# Fitting a minibinder to a DUF6285 protein

An exposed hydrophobic surface poses a chemical problem: a binder must cover it without crowding it or stranding nearby polar groups away from water. This site, on a DUF6285 domain-containing protein from Burkholderiales, mixes leucines and isoleucines with arginines and asparagines. Every structure and binding outcome here comes from computation, and none from measurement.

Target sequence: MTTFVPNVELLLQAAVDYLDAELLSTLEGYHHFQLRICVNTLRIVAREMAQAPAFEQQEQERLQHLLGHAGSVAELNGELNDRIASNQLPLDAPGLAEHLRDTLRGALAINNPTWIARPLATL

Starting 90-residue binder: DLEAELIEIAVLYIRLEARRREALDALANGEPPDDDDEFDEDAYEEAAEAVRAILDSLDEDEFDEYARQHEIPAQFTRALRILRRARRRQ

Computed backbone of the complex, before any changes:
């Protein structure tokens, strides 16, 4: 069932837009610097909230294809761990390396709430 | 080359986590974080050496200890373990 309520990321973004566009320029020194960090942090959180549902769905779909049955991400990752531990999944298994890459790329993008760092993916 | 791509992503993650930890520490101490966003080649190379050490470990116990010591997340540990095994002769 599709919800009609605005995405919480969009609500957060609207609040951050006010802080950035209206409040930040009225501050100086320490508080100006701190608010800039807060704005950057909140924008990263908003982006992560927007991306997490799709990332998890895509991860689940890849895992289900790799392992040949349905399950939650937690259940499928547990099985993946078991198969790796028993040396049953070499790197050249169909789709495995691509799944690992997509999972790591997504985790890197989501787990990046830094105030001053940029992702190297933009370079 | 998919192996090289996975290694690069692992290196980027380790470097990014170090930057994130530094920023959180600075903020918690009430100090402005370092806002230098210039690419730090030394930090990148240090992270790359760490990943190479993980991949060159002699046995599973050494690998597990290194991953635990550096708090490497499970999804990265899975990828690195598979890469390590692929590089060793059977």

Each round mutates the incumbent, the best binder design so far.

## Round 1

Problem: What does E60N do in binder helix 3?

Solution: It underperforms in silico, so the starting design stays. E60 has no persistent target contact, yet the variant cannot be placed reliably. The contacts do not explain why.

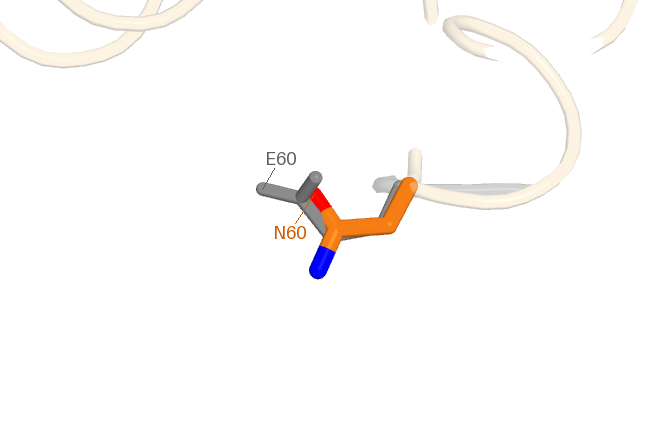
E60N overlaid on the earlier pose, old side chain gray and new orange, with target residues (blue elsewhere) too distant to draw. These views use one predicted model apiece and draw its polar contacts as dashes; the description keeps to bonds found in a majority of the models.

## Round 2

Problem: How does F76L, in helix 4, fare?

Solution: It gives a far better predicted binder, the new incumbent. Both side chains rest against target L104, but the pose shifts and binder I82 gains target L100. The smaller leucine may let the helix settle more snugly onto these hydrophobic residues.

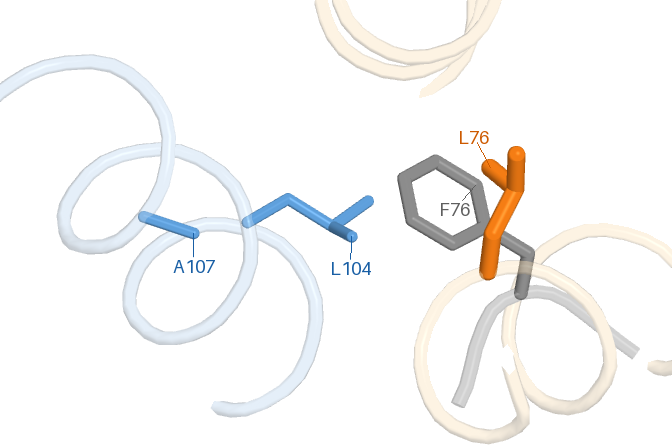
F76L beside target L104 and A107.

## Round 3

Problem: What follows from R81H, also in helix 4?

Solution: The variant greatly underperforms in silico and is dropped. Arginine lies against target I84, whereas histidine finds no lasting partner. The binder shifts, trading contacts elsewhere, and its L6 leaves target L100. Histidine probably lacks the necessary reach.

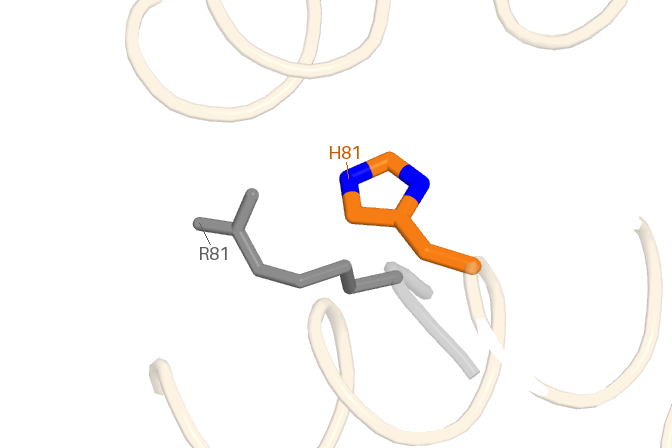
R81H, with the old binder overlaid on the new pose and no target residue close enough to draw.

## Round 4

Problem: How does helix 1 respond to L16W?

Solution: The result is a far poorer predicted binder, and the incumbent stays. Leucine fits against target L108, N111 and W115; with tryptophan, no dependable pose emerges. Its rigid double ring may be too large for that space.

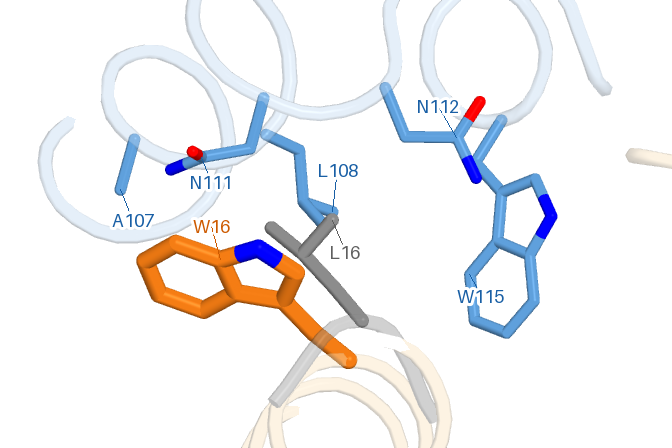
L16W among target A107, L108, N111, N112 and W115.

## Round 5

Problem: What does R85W do in helix 4?

Solution: It underperforms heavily in silico and is discarded. Arginine hydrogen-bonds to the backbone of target I84 and A85 and touches N87, while the variant has no credible placement. Tryptophan presumably cannot reproduce that flexible reach toward backbone oxygens.

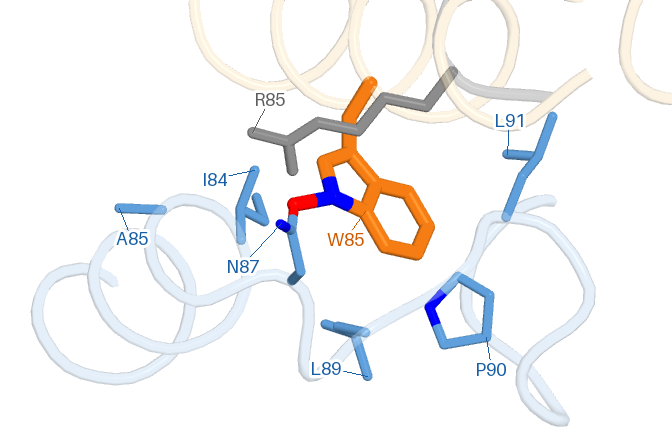
R85W near target I84, A85, N87 and L91.

## Round 6

Problem: What happens when E8R and Y13P in helix 1 accompany R85Y in helix 4?

Solution: They make a far poorer predicted binder, and none is kept. In the incumbent, E8 grazes target L120, Y13 covers target L104 and A107, and R85 bonds to the target backbone. The variant has no reliable pose. Proline may disrupt helix 1 and tyrosine may forfeit those bonds, but no single mutation can be blamed.

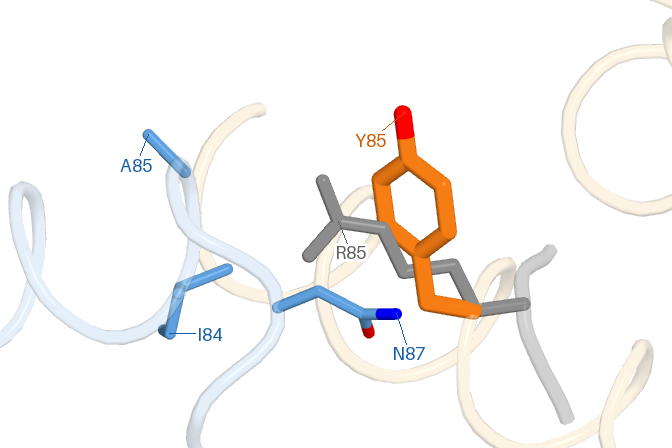
R85Y overlaid on the earlier pose, with target I84, A85 and N87.

## Round 7

Problem: What is the effect of E17L in helix 1?

Solution: It outperforms the incumbent in silico and is carried forward. Neither side chain holds a target contact, so the benefit seems indirect, perhaps through leucine's preference for helices. Binder R20 and L27 gain target I44 and I37 respectively, and binder R78 hydrogen-bonds to target N77, while binder D35 leaves target R36.

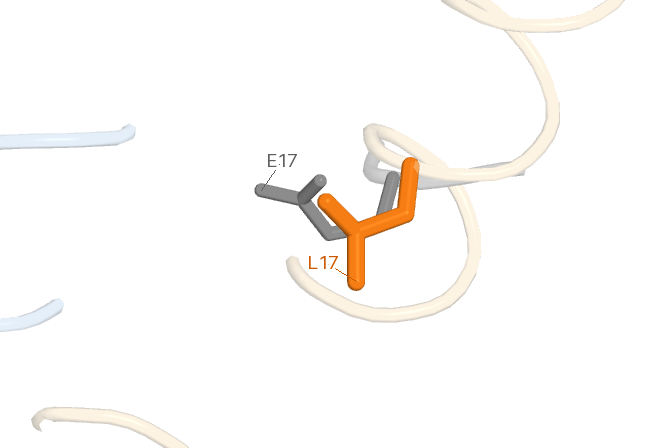
E17L, with no target residue near enough to draw.

## Round 8

Problem: How does the loop mutation F39L compare?

Solution: It is a comparable predicted binder, so F39 stays. The side chain exchanges target R118 for W115, and binder I82 gains target L89. The two arrangements may be worth about the same.

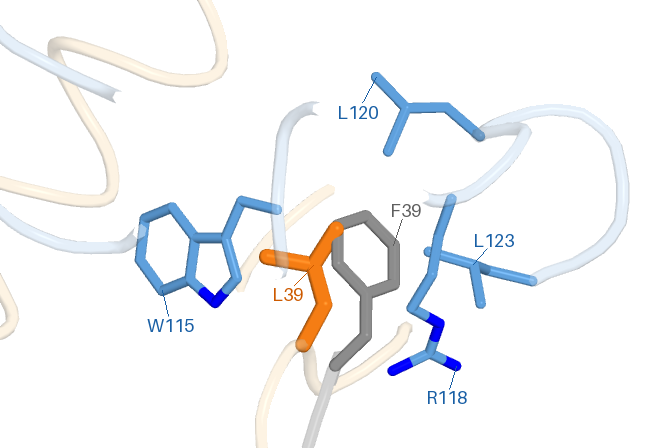
F39L with target W115, R118, L120 and L123.

## Round 9

Problem: What comes of shortening an acidic side chain in helix 2 with E41D?

Solution: Performance in silico is essentially unchanged, and the incumbent remains. Neither acid engages the target steadily. Binder D37 gains a salt bridge to target R36, and binder P33 moves from target I37 to F33, without net benefit.

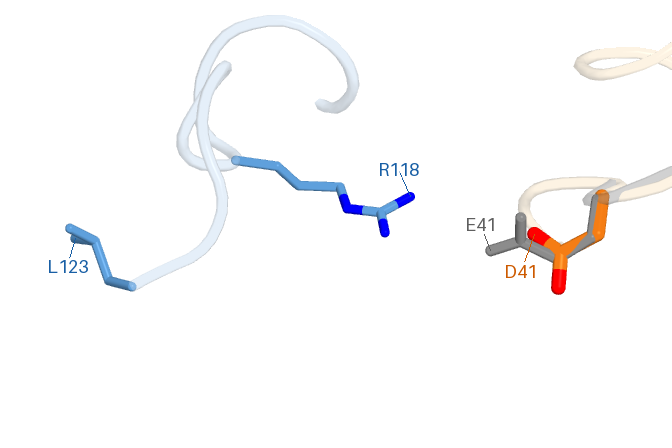
E41D with target R118 and L123.

## Round 10

Problem: How does Y13K fare in helix 1?

Solution: It is a much poorer predicted binder and is rejected. Tyrosine covers target L104 and A107, while lysine only brushes L104. The pose shifts, and binder L2 leaves target A97, E98 and R101 for L91. A slender, charged side chain probably covers this nonpolar patch less well than a ring.

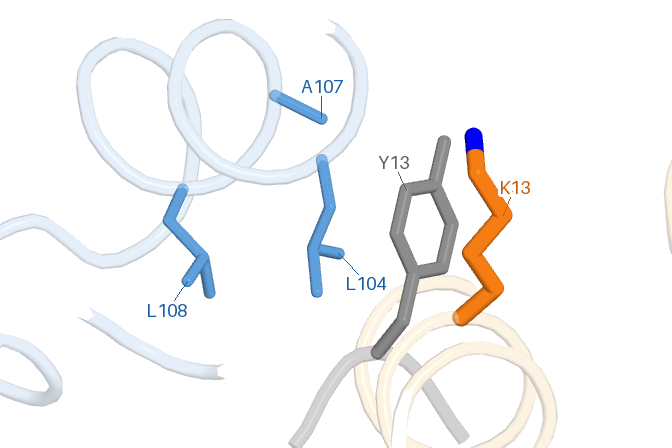
Y13K facing target L104, A107 and L108.

## Round 11

Problem: What does removing a loop charge with D36N do?

Solution: The variant roughly ties in silico and is not adopted. Aspartate's glancing contact with target R36 disappears, suggesting that it contributes little despite the opposite charges.

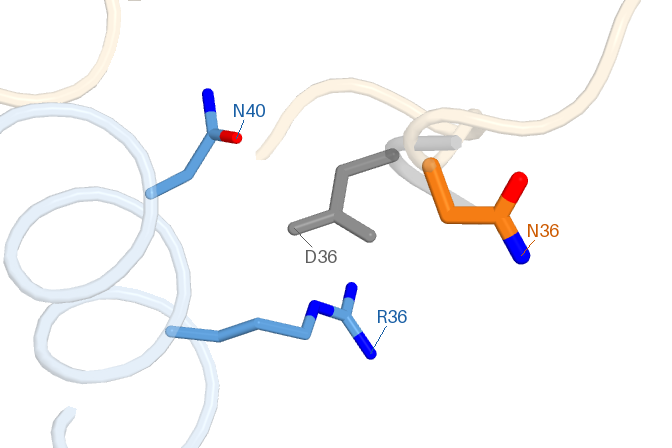
D36N near target R36 and N40.

## Round 12

Problem: How does helix 4 respond to I82P?

Solution: The variant underperforms by a wide margin in silico, so I82 stays. Isoleucine nestles among target I84, L91, L96 and L100, of which proline retains only L91. Helix 1 loses contacts too. Proline likely underfills this hydrophobic cluster and, lacking a backbone NH, may distort its own helix.

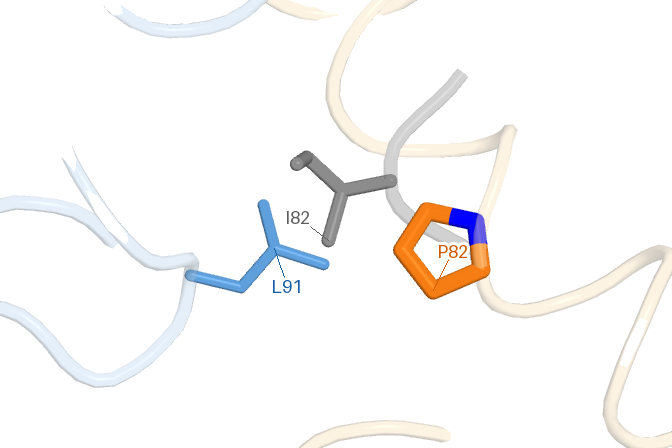
I82P beside target L91, with the old binder overlaid on the new pose.

## Round 13

Problem: What does G30L do in the loop after helix 1?

Solution: It yields a far poorer predicted binder and is dropped. Glycine skims target Y30 and Q34, whereas the leucine variant cannot be positioned with confidence. The loop may need glycine's small size or its unusual backbone angles.

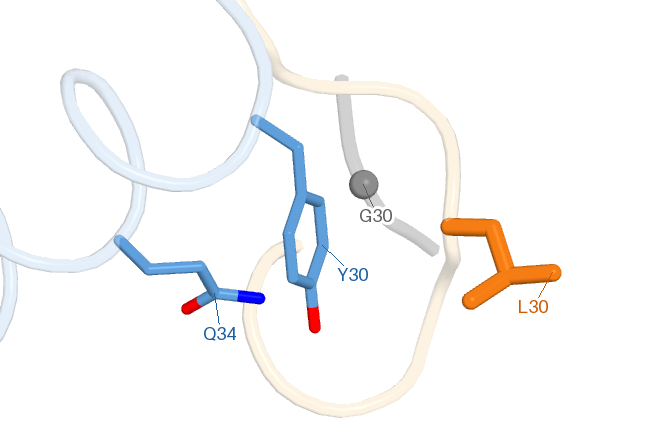
G30L beside target Y30 and Q34.

## Round 14

Problem: How does G30Y fare at the same position?

Solution: It also greatly underperforms in silico, leaving glycine in place. The new ring does lie against target Y30, but the binder shifts and its L2 loses target A97, E98 and R101. Despite new contacts elsewhere, this again suggests that the loop accommodates a large side chain poorly.

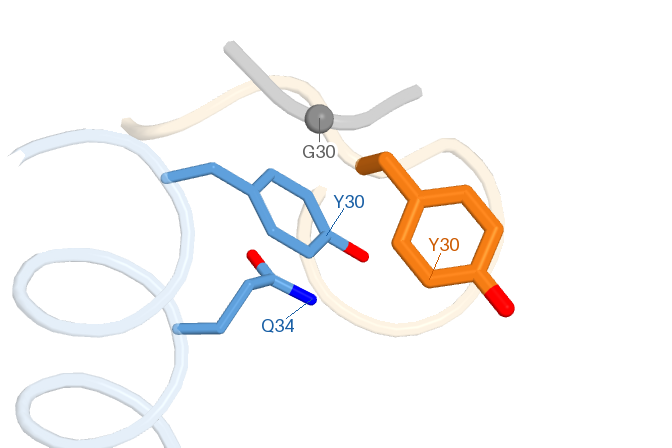
G30Y beside target Y30 and Q34.

## Round 15

Problem: What results from I9T and L16M in helix 1, together with D35P in the loop?

Solution: This is a better predicted binder and becomes the incumbent. T9 keeps target L104 but gives up isoleucine's contacts with R101 and R105. M16 adds target A107 to L108 and N111, and P35 grazes target R36, where aspartate has no steady contact. Binder R78 loses its hydrogen bond to target N77, and binder A79 leaves target L100. Flexible methionine may fit where tryptophan cannot, and proline may stiffen the loop, but the credit cannot be divided.

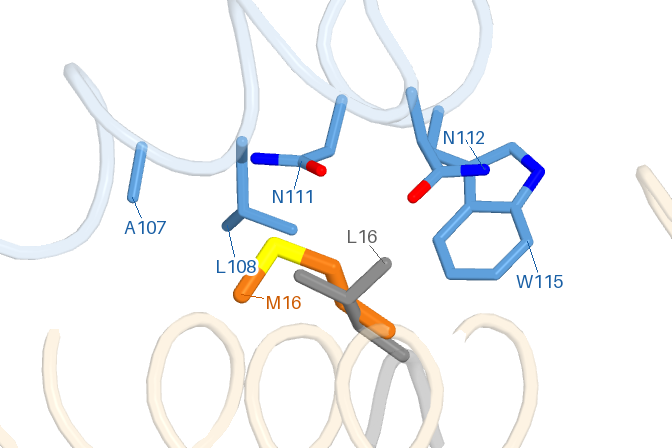
L16M among target A107, L108, N111, N112 and W115.

## Round 16

Problem: What does enlarging a helix 1 side chain with A10L do?

Solution: It underperforms in silico and is set aside. Leucine presses against target L104, which alanine only grazes, but binder L76 loses that same partner. Although binder A79 and L83 gain contacts, the two binder leucines may be competing for one surface.

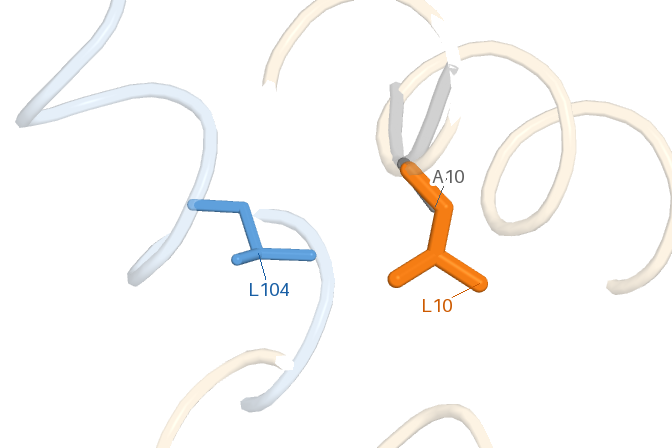
A10L beside target L104.

## Round 17

Problem: How do R78T, I82V and R85K fare together in helix 4?

Solution: They give a poorer predicted binder, and the incumbent stands. T78 keeps target L80 and gains L100, but loses N77, I84 and the hydrogen bond to N81. V82 keeps target I84 and L100 while losing L91 and L96. K85 hydrogen-bonds to target N87 and the A85 backbone instead of the I84 backbone. Shorter side chains may cover this region less fully, though their individual effects are unresolved.

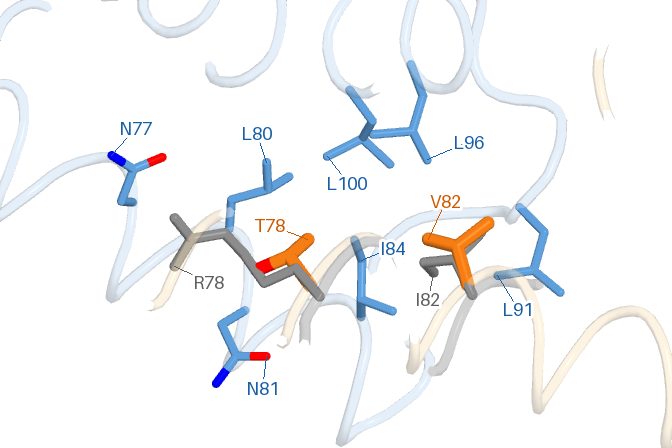
I82V and R78T with target N77, L80, N81, I84, L91, L96 and L100.

## What this target wants

The best design comes from round 15 and carries I9T, L16M, E17L, D35P and F76L. It is a far better predicted binder than the start, with a confidently modelled interface.

Final sequence: DLEAELIETAVLYIRMLARRREALDALANGEPPDPDDEFDEDAYEEAAEAVRAILDSLDEDEFDEYARQHEIPAQLTRALRILRRARRRQ

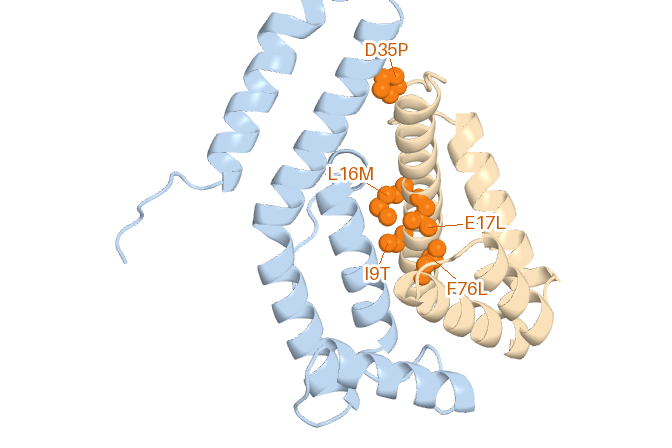
The final complex, target pale blue and binder pale orange, with side chains that differ from the start as orange spheres.

The predictions favor closely fitted hydrophobic side chains on binder helices 1 and 4. These include leucine rather than phenylalanine at 76 against target L104, tyrosine at 13 over target L104 and A107, and isoleucine at 82 among target I84, L91, L96 and L100. Position 16 suits methionine or leucine beside target L108.

Around that core, they favor keeping binder arginines 78, 81 and 85, which all lie against target I84, with R78 and R85 also donating hydrogen bonds. The evidence for R78 comes only from combined mutations. Binder L2, E5 and L6 meet target R101, E5 through a salt bridge, but remain untested. Away from direct contact, leucine is preferred to glutamate at 17.

The predictions disfavor proline within the contacting stretches of helix, lysine at 13, histidine at 81, tryptophan at 16 or 85, and added bulk at 10 or 30, where a new contact can come at the expense of existing ones.